The target is a type II toxin-antitoxin system RelE/ParE family toxin from Bacteroidota: MEVRFRNIYLEKLFQGIEIKKKPLYSEETVIGFKKAIIKIAMADNSVQLRKLKSLHFEALKGNRQGQYSIRVNKKYRLIFTFEQTQIVISEVVMIEELSNHYK

The starting binder is a nanobody, numbered sequentially along its chain: QVQLQESGGGLVQAGGSLRLSCAASGRTLSDYAVAWFRQTPGKEREFVAAISRSGRNTLYADSVKGRLTISRGNAKNTVSLQMNVLKPDDTAVYYCAALADTEDGGLGYWGQGTQVTVSS

Here is the predicted structure of the unmutated complex.
């Protein structure tokens, strides 16, 4: 599936372009992020993507309804949407941010 | 499990061409998306190009766009990397990987690598 970046920081990070700001993520998380992007891009459809059980593909709920996530590592998930035939990468967030909050 | 072998590496002058191949034994490579990476001594492996299982989707690093072409033959259980207009900066060991669901979250199964050397 074709991949686009809504987030220019993440686009530069994937391409290895120098980022003048202090790094937001550890080297381990950057490696995991790049692997996640490759796996998403190489899936021909969402069915193939879901077959990769280690990615923990999830449709998000609540205030993130319409967004999806896959695993980057033990701490982080990659957030994206489907826009027509493209996957649009938006965020890399801590797993704690994605917990449902029951009030 | 998949065992991969790269071939087609060698010495070439700048501006020249090489064609790398990735083949599998034990299982057909047609069941896998495939990626090429390259590595110079003392550095991390760098993504080069990838092709989906169907062959319909490709992805290239910006540094190789327009010069390198990844392709696959569905009947041959092989993936090729055509490398044109080679530069000395393309000198590296080139690895293919079959993308798979591994328990450690790794990319998949890797080959042994083939050396590409581009002389100025």
């Amino acid at each position: 599936m074709e991949v686009r970046f809504r987030n220019i920081y993440l686009e530069k990070l994937f391409q290895g372009i120098e980022i003048k700001k202090k790094p937001l993520y550890s080297e381990e998380t950057v490696i995991g992020f790049k692997k996640a992007i490759i796996k998403i891009a190489m899936a021909d459809n969402s069915v193939q993507l879901r077959k990769l059980k280690s990615l923990h593909f999830e449709a998000l709920k609540g205030n993130r309804q319409g967004q999806y996530s896959i695993r980057v590592n033990k701490k982080y998930r990659l957030i994206f949407t489907f826009e027509q035939t493209q996957i649009v990468i938006s965020e890399v967030v801590m797993i704690e941010e994605l917990s449902n909050h029951y009030k | 499990q998949v065992q991969l072998q790269e071939s087609g590496g060698g010495l070439v002058q700048a501006g020249g061409s090489l064609r790398l191949s990735c083949a599998a034994s034990g299982r057909t490579l047609s069941d896998y998306a495939v990626a090429w990476f390259r590595q110079t001594p003392g550095k991390e492996r760098e993504f080069v190009a990838a092709i989906s299982r169907s062959g319909r989707n490709t992805l290239y690093a910006d540094s190789v766009k327009g010069r390198l072409t990844i392709s696959r033959g569905n009947a041959k259980n092989t993936v090729s990397l055509q490398m044109n207009v080679l530069k000395p900066d393309d000198t590296a060991v080139y690895y293919c990987a079959a993308l798979a669901d591994t328990e450690d979250g790794g990319l998949g199964y890797w080959g042994q690598g083939t050396q590409v050397t581009v002389s100025s």

All structures and mutation effects here come from computational prediction, not measurement.

Is a binder with I to F at position 51 and L to N at position 59, both in CDR2, expected to bind more weakly or more strongly than the starting design? Much more weakly, by prediction. L59 lightly brushes the target's F14, I38, A41 and M42, whereas N59 rests against M42 alone. Position 51 grazes M42 either way, and the binder's D62 loses hold of the target's Q15. Polar asparagine may suit this greasy patch poorly, though either mutation could be responsible.

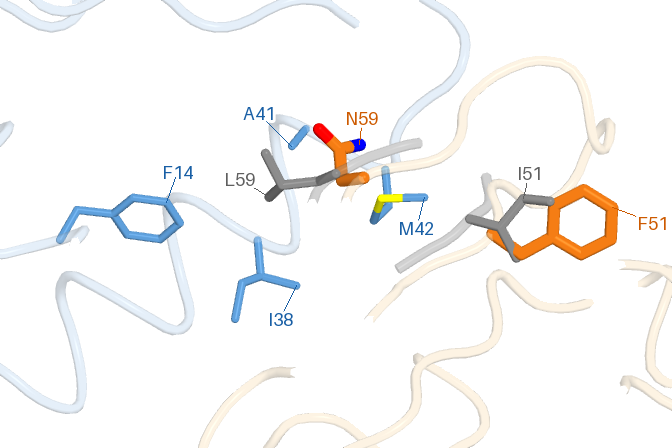
L to N at 59 and I to F at 51 near the target's F14, I38, A41 and M42, with old side chains gray, new ones orange and target residues blue. Here and below, any dashes link polar atoms that lie close in one sampled model; the discussion ignores those that don't recur across predictions.

How do L to V at position 59 and A to G at position 100, in CDR3, affect recognition of the target? Predicted recognition suffers badly. The shorter V59 only skims the target's A41, and G100 trades a faint contact with the target's K39 for one with L52. Lost reach and a floppier loop are both plausible causes.

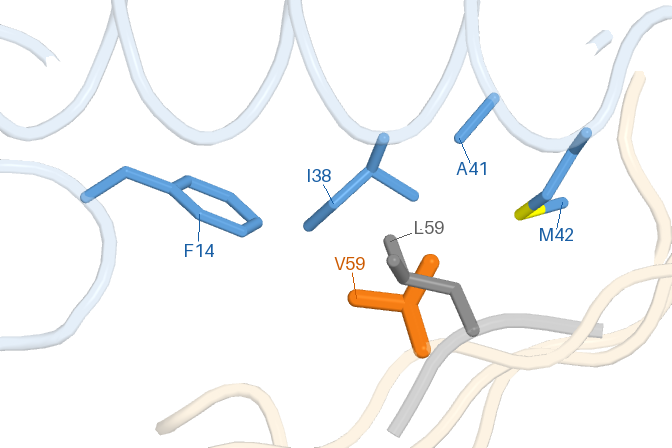
L to V at 59, with the target's F14, I38, A41 and M42.

What do S to R at position 54 and T to V at position 58, both in CDR2, do to binding? They leave predicted binding about as is, and are not kept. The binder's S54 hydrogen-bonds to the target's D44. R54 makes a salt bridge there instead, joined by the binder's R53, but N57 loses its own bond to D44 and V58 has no steady contact. Gains and losses may simply cancel.

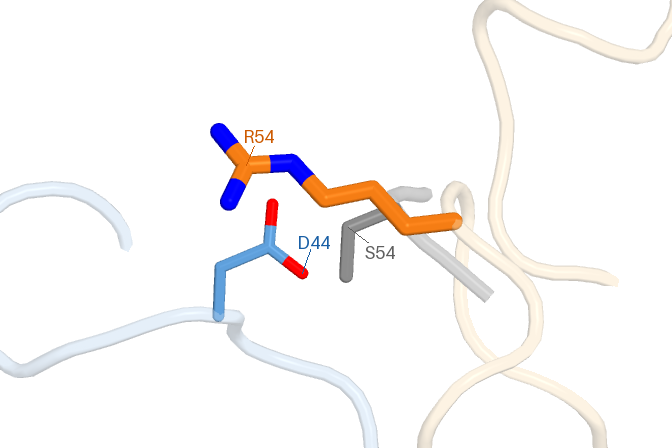
S to R at 54, with the target's D44.

Do I to T at position 51 and L to I at position 59 favour or disfavour binding? They disfavour it in the prediction. I59 sits more firmly than leucine against the target's I38, A41 and M42, while T51 still just grazes M42. The binder's D62 loses its hydrogen bond to the target's Q15, but the contacts offer no clear explanation.

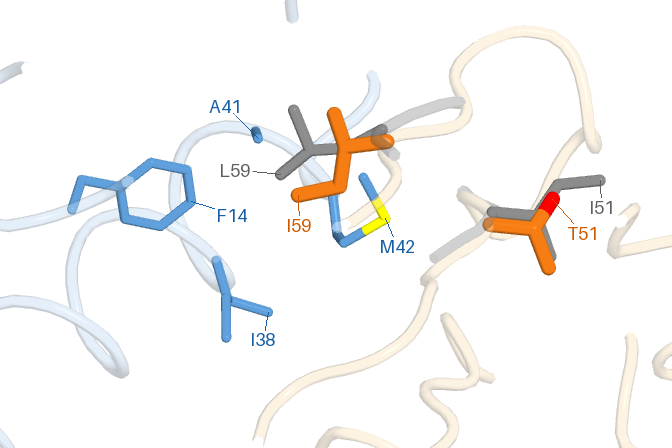
L to I at 59 and I to T at 51, with the target's F14, I38, A41 and M42.

Compared with the best design so far, still the starting one, do L to V at position 59 and G to E at position 105, in CDR3, improve binding? No, predicted binding declines. V59 leans on the target's M42. E105 reaches the target's N73 but lies close to E28, where like charges may repel. The binder's neighbouring G106 and L107 also lose their contacts with the target's K39.

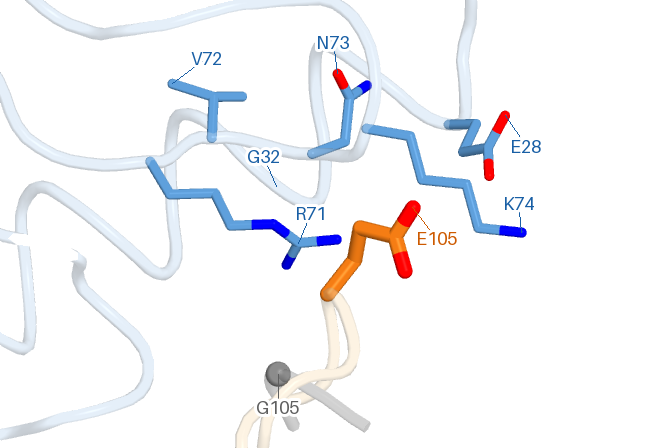
G to E at 105, with the target's E28, R71 and N73.

Would A to F at position 50, in CDR2, with T to I at position 102, in CDR3, weaken or strengthen predicted binding? Weaken it greatly, most likely, as the model finds no reliable arrangement for the complex. The small A50 lies directly against the target's M42, so a ring may not fit. The mutation at T102, which only skirts the target's S54, cannot be excluded as a cause.

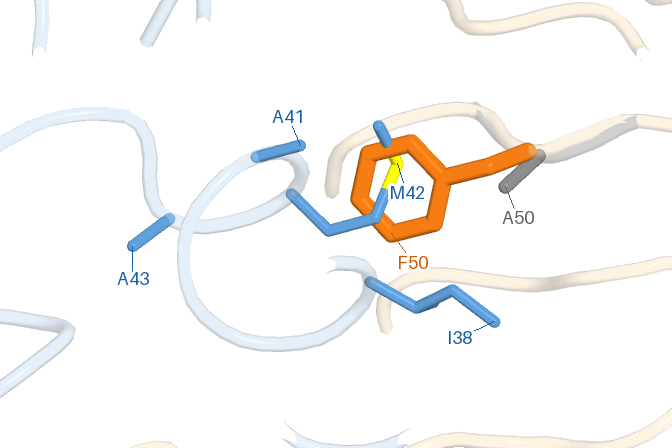
A to F at 50, laid onto the earlier design's pose, with the target's I38, A41, M42 and A43.

What happens to recognition with L to I at position 59 and D to E at position 101, in CDR3? It is predicted to suffer. I59 now contacts the target's F14. Like D101, E101 touches the target's L52 and hydrogen-bonds to its S54, but the longer side chain misses the backbone of its K53. The binder's R53 gains a salt bridge to the target's D44 as N57 lets go. These exchanges single out no cause.

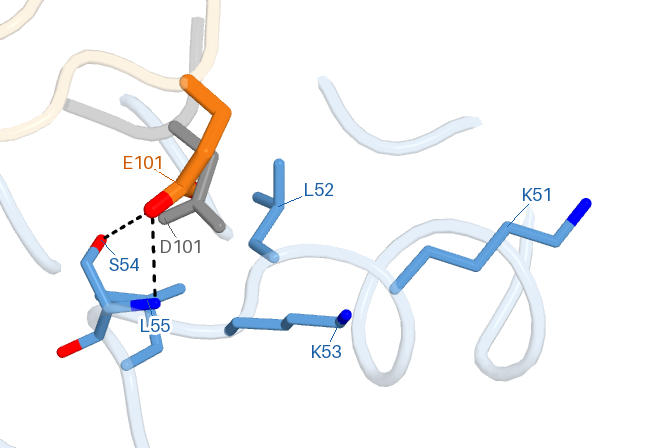
D to E at 101, with the target's L52, K53 and S54.

How does binding change with R to K at position 53, in CDR2, and L to V at position 59? Predicted binding erodes. Either basic residue at 53 makes only glancing contact, while V59 meets the target's M42 without leucine's reach to F14 and I38. Every replacement of L59 has accompanied a decline, which suggests leucine fits best, although none is tested alone.

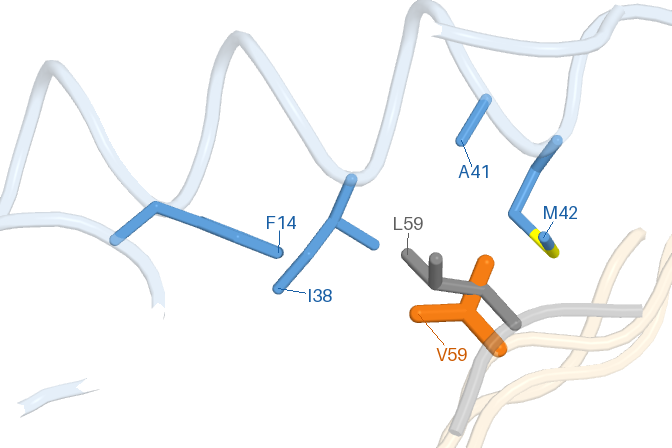
L to V at 59, with the target's F14, I38, A41 and M42.

Are L to W at position 99 and D to S at position 101, both in CDR3, favourable or unfavourable? Unfavourable for predicted binding. The binder shifts, and W99 lies against the target's I38 and K39 rather than M42. S101 loses the aspartate's hydrogen bonds, and the binder's L107 leaves the target's K35 and K39. New contacts from the binder's R45 and D104 apparently do not compensate.

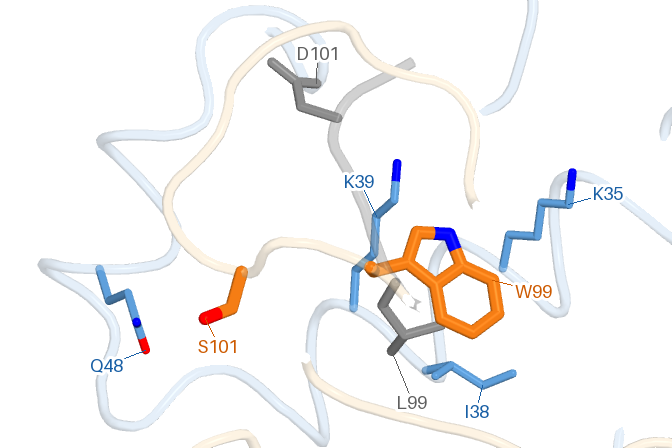
L to W at 99 and D to S at 101, with the old binder laid onto the new pose near the target's K35, I38 and K39.

Against the best design so far, do N to R at position 57, in CDR2, and A to P at position 100 improve binding? Yes, predicted binding improves greatly, and both mutations are carried forward. Where N57 offers the target's D44 a hydrogen bond, R57 forms a salt bridge and stretches along M42 and A43. P100 makes a backbone hydrogen bond to the target's K39, and its ring may steady CDR3.

The binder also repositions. Its framework residues F37 and R45 engage the target's K34, its L99 moves from M42 to K35, and its E44 no longer sits near the target's like-charged E27. The bond from its D62 to the target's Q15 disappears here too, so that bond seems dispensable. This round cannot divide the credit between the mutations.

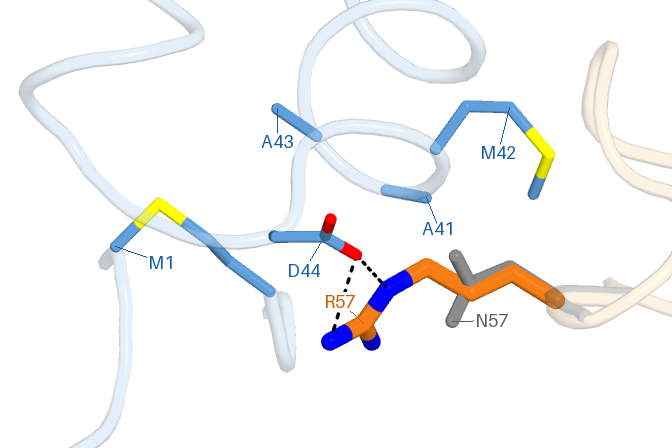
N to R at 57, with the old binder laid onto the new pose near the target's M42, A43 and D44.

Is this new design expected to bind more weakly or more strongly with R to S at position 57 and T to A at position 102? Far more weakly, the model predicts. S57 only brushes the target's M42 and D44, with no salt bridge. A102 has no steady contact, and the binder's P100 loses its bond to the target's K39. The damage could come from either loop.

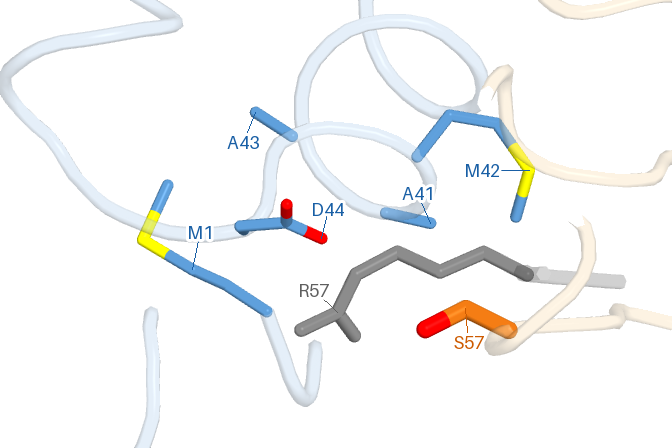
R to S at 57, with the target's M42, A43 and D44.

How is recognition affected by A to Y at position 50 and E to Y at position 103, in CDR3? It falls sharply in the prediction, which yields no trustworthy complex. The mutations remove E103, which lies against the target's S54 and hydrogen-bonds to H56, and again put a ring where A50 meets the target's M42. Crowding at 50 would explain both aromatic variants, though neither isolates it.

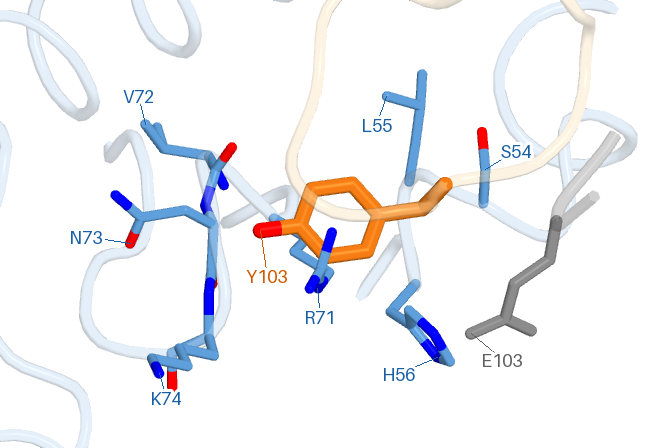
E to Y at 103, laid onto the earlier design's pose, with the target's S54, H56 and R71.

What becomes of binding with I to W at position 51 and R to I at position 57? Predicted binding erodes severely, and the binder's placement becomes uncertain. Isoleucine cannot pair with the target's D44 as R57 does. I51 hardly meets the target, so any harm from tryptophan may come from distorting the binder's own CDR2.

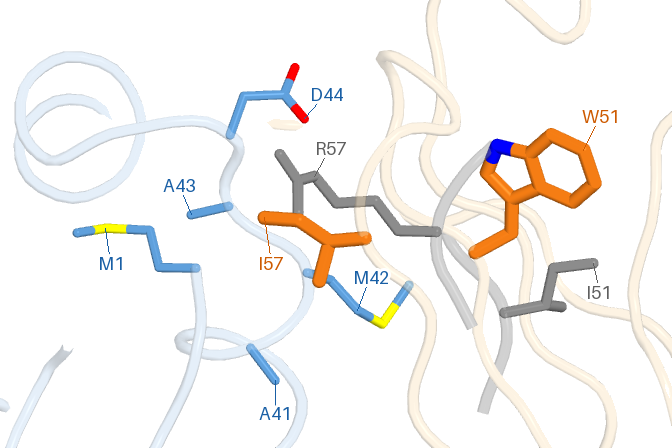
R to I at 57 and I to W at 51, with the target's M42, A43 and D44.

Do P to V at position 100 and E to L at position 103 help or hinder binding? They hinder it greatly, according to the model. V100 lacks proline's backbone bond to the target's K39, although the binder's G106 picks one up. L103 gives up the hydrogen bond to the target's H56, and the binder's L99 leaves K35. A less well organised CDR3 is a reasonable inference.

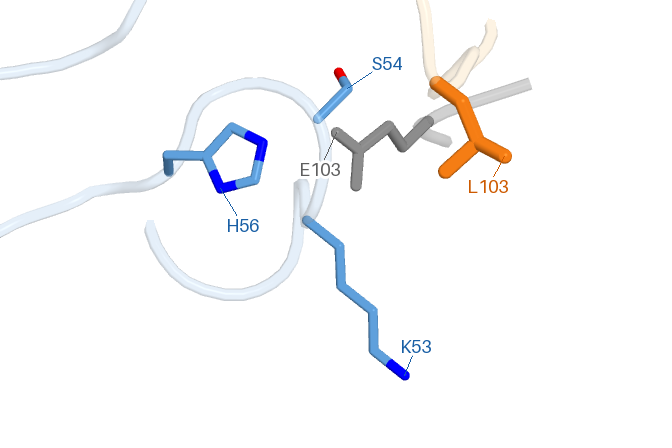
E to L at 103, with the target's K53, S54 and H56.

Is binding better than in the best design so far with L to H at position 99 and D to L at position 101? No, it is predicted to be far worse, with no dependable binding geometry. L99 lies against the target's K35 and I38, a surface that may suit polar histidine less well. D101 touches the target's L52, but what leucine does there remains unknown.

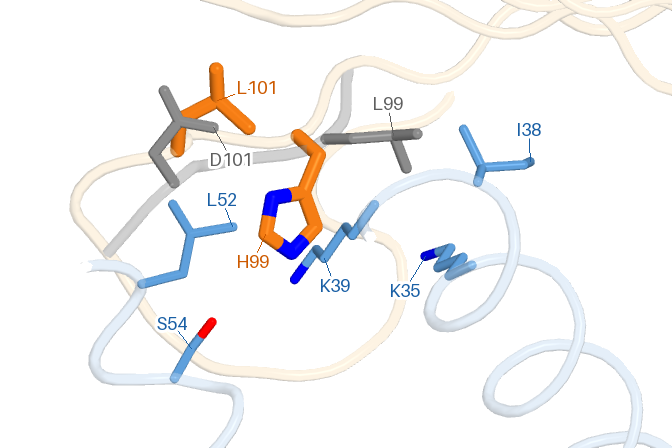
L to H at 99 and D to L at 101, laid onto the earlier design's pose, with the target's K35, I38, K39 and L52.

Would D to A at position 101 and G to D at position 108, both in CDR3, make predicted binding weaker or stronger? Stronger, the model predicts, and both are carried forward. G108 scarcely reaches the target's K35, whereas D108 forms salt bridges with K35 and K39. A101 keeps only a faint contact with the target's L52. P100 loses its backbone bond, but the binder's A35, R45 and L99 gain contacts with the target's I38, I31 and K39, respectively. Placing an acid beside the lysines plausibly helps, though the mutations are not separated.

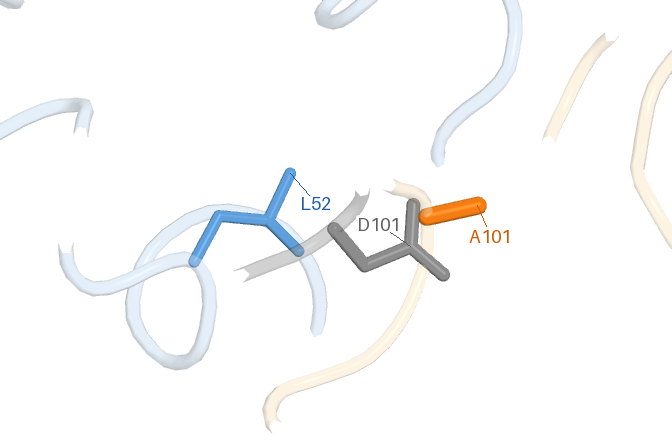
D to A at 101, with the old binder laid onto the new pose near the target's L52.

How well is the target recognised after R to G at position 57 and T to S at position 58? About equally well in the prediction, so the best design so far stands. G57 gives up the salt bridge and backbone bond to the target's D44, S58 grazes M42 as threonine does, and the binder's F37 gains contact with the target's I31. R57 is therefore not essential in this background, and the earlier losses with serine and isoleucine cannot simply be blamed on a missing charge.

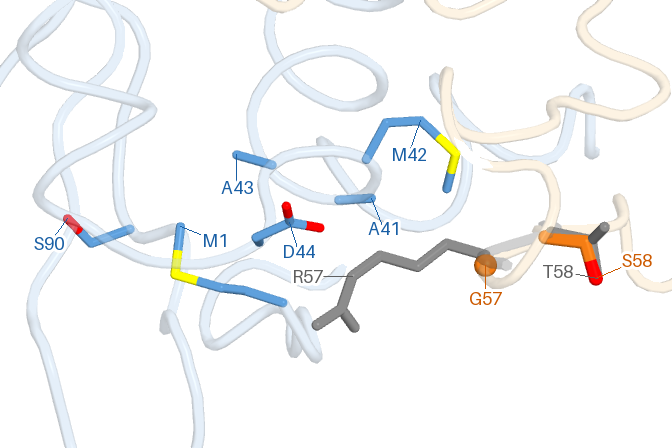
R to G at 57 and T to S at 58, with the target's M42, A43 and D44.

What is the effect on binding of I to P at position 51 and D to W at position 108? Predicted binding weakens. W108 covers the target's K35 and I38 but cannot form salt bridges, and P51 makes only slight contact. The binder shifts: CDR2 gains hydrogen bonds to the target's M42 and D44, while framework residues F37 and R45 lose packing against I31, K34 and I38. Lost charge pairing and a proline-strained CDR2 could each contribute.

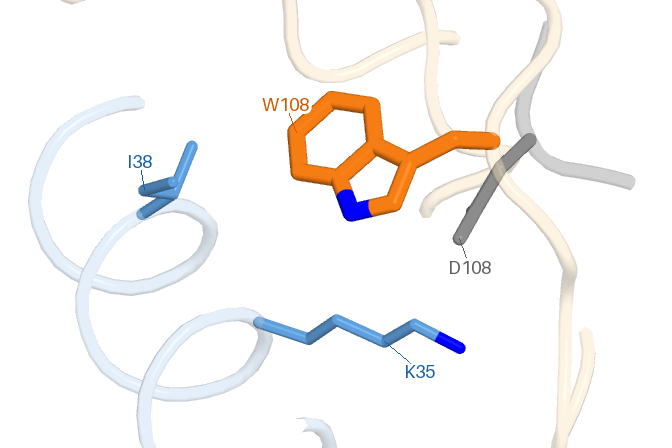
D to W at 108, with the old binder laid onto the new pose near the target's K35 and I38.

The best design overall carries N to R at position 57, A to P at 100, D to A at 101 and G to D at 108. It is predicted to bind far better than the start, through a confidently modelled interface.

Its sequence is: QVQLQESGGGLVQAGGSLRLSCAASGRTLSDYAVAWFRQTPGKEREFVAAISRSGRRTLYADSVKGRLTISRGNAKNTVSLQMNVLKPDDTAVYYCAALPATEDGGLDYWGQGTQVTVSS

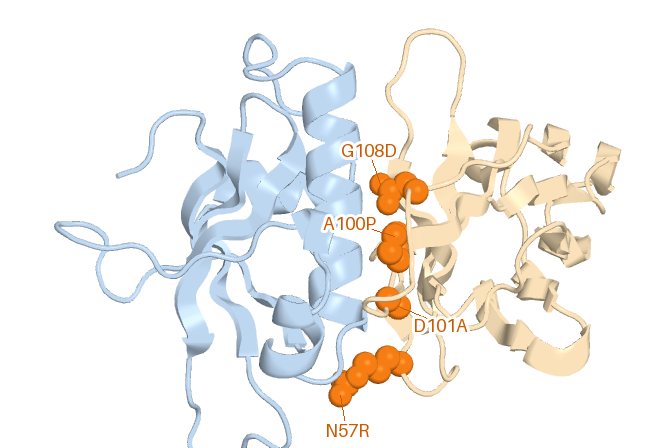
The whole final complex, with the target pale blue, the binder pale orange and side chains that differ from the start as orange spheres.

The predictions favour a binder that covers the target's helical surface from I31 to M42, along with F14. Small side chains at binder positions 33, 35, 50 and 52 accommodate the target's I38 and M42. Larger hydrophobic ones, the binder's F37, F47, L59, L99 and W110, cover F14, I31, I38 and the nearby lysines, with R45 adding a backbone bond to K34. Around this core, the predictions favour an acid at 108 facing the target's K35 and K39, proline at 100 and alanine at 101. Arginine at 57 complements the target's D44, although glycine is tolerated once the other mutations are in place.

They disfavour aromatic rings at 50, replacements for I51, L59 or L99, and uncharged substitutes for E103 or D108. Because every round pairs two mutations, these preferences remain inferences about individual positions.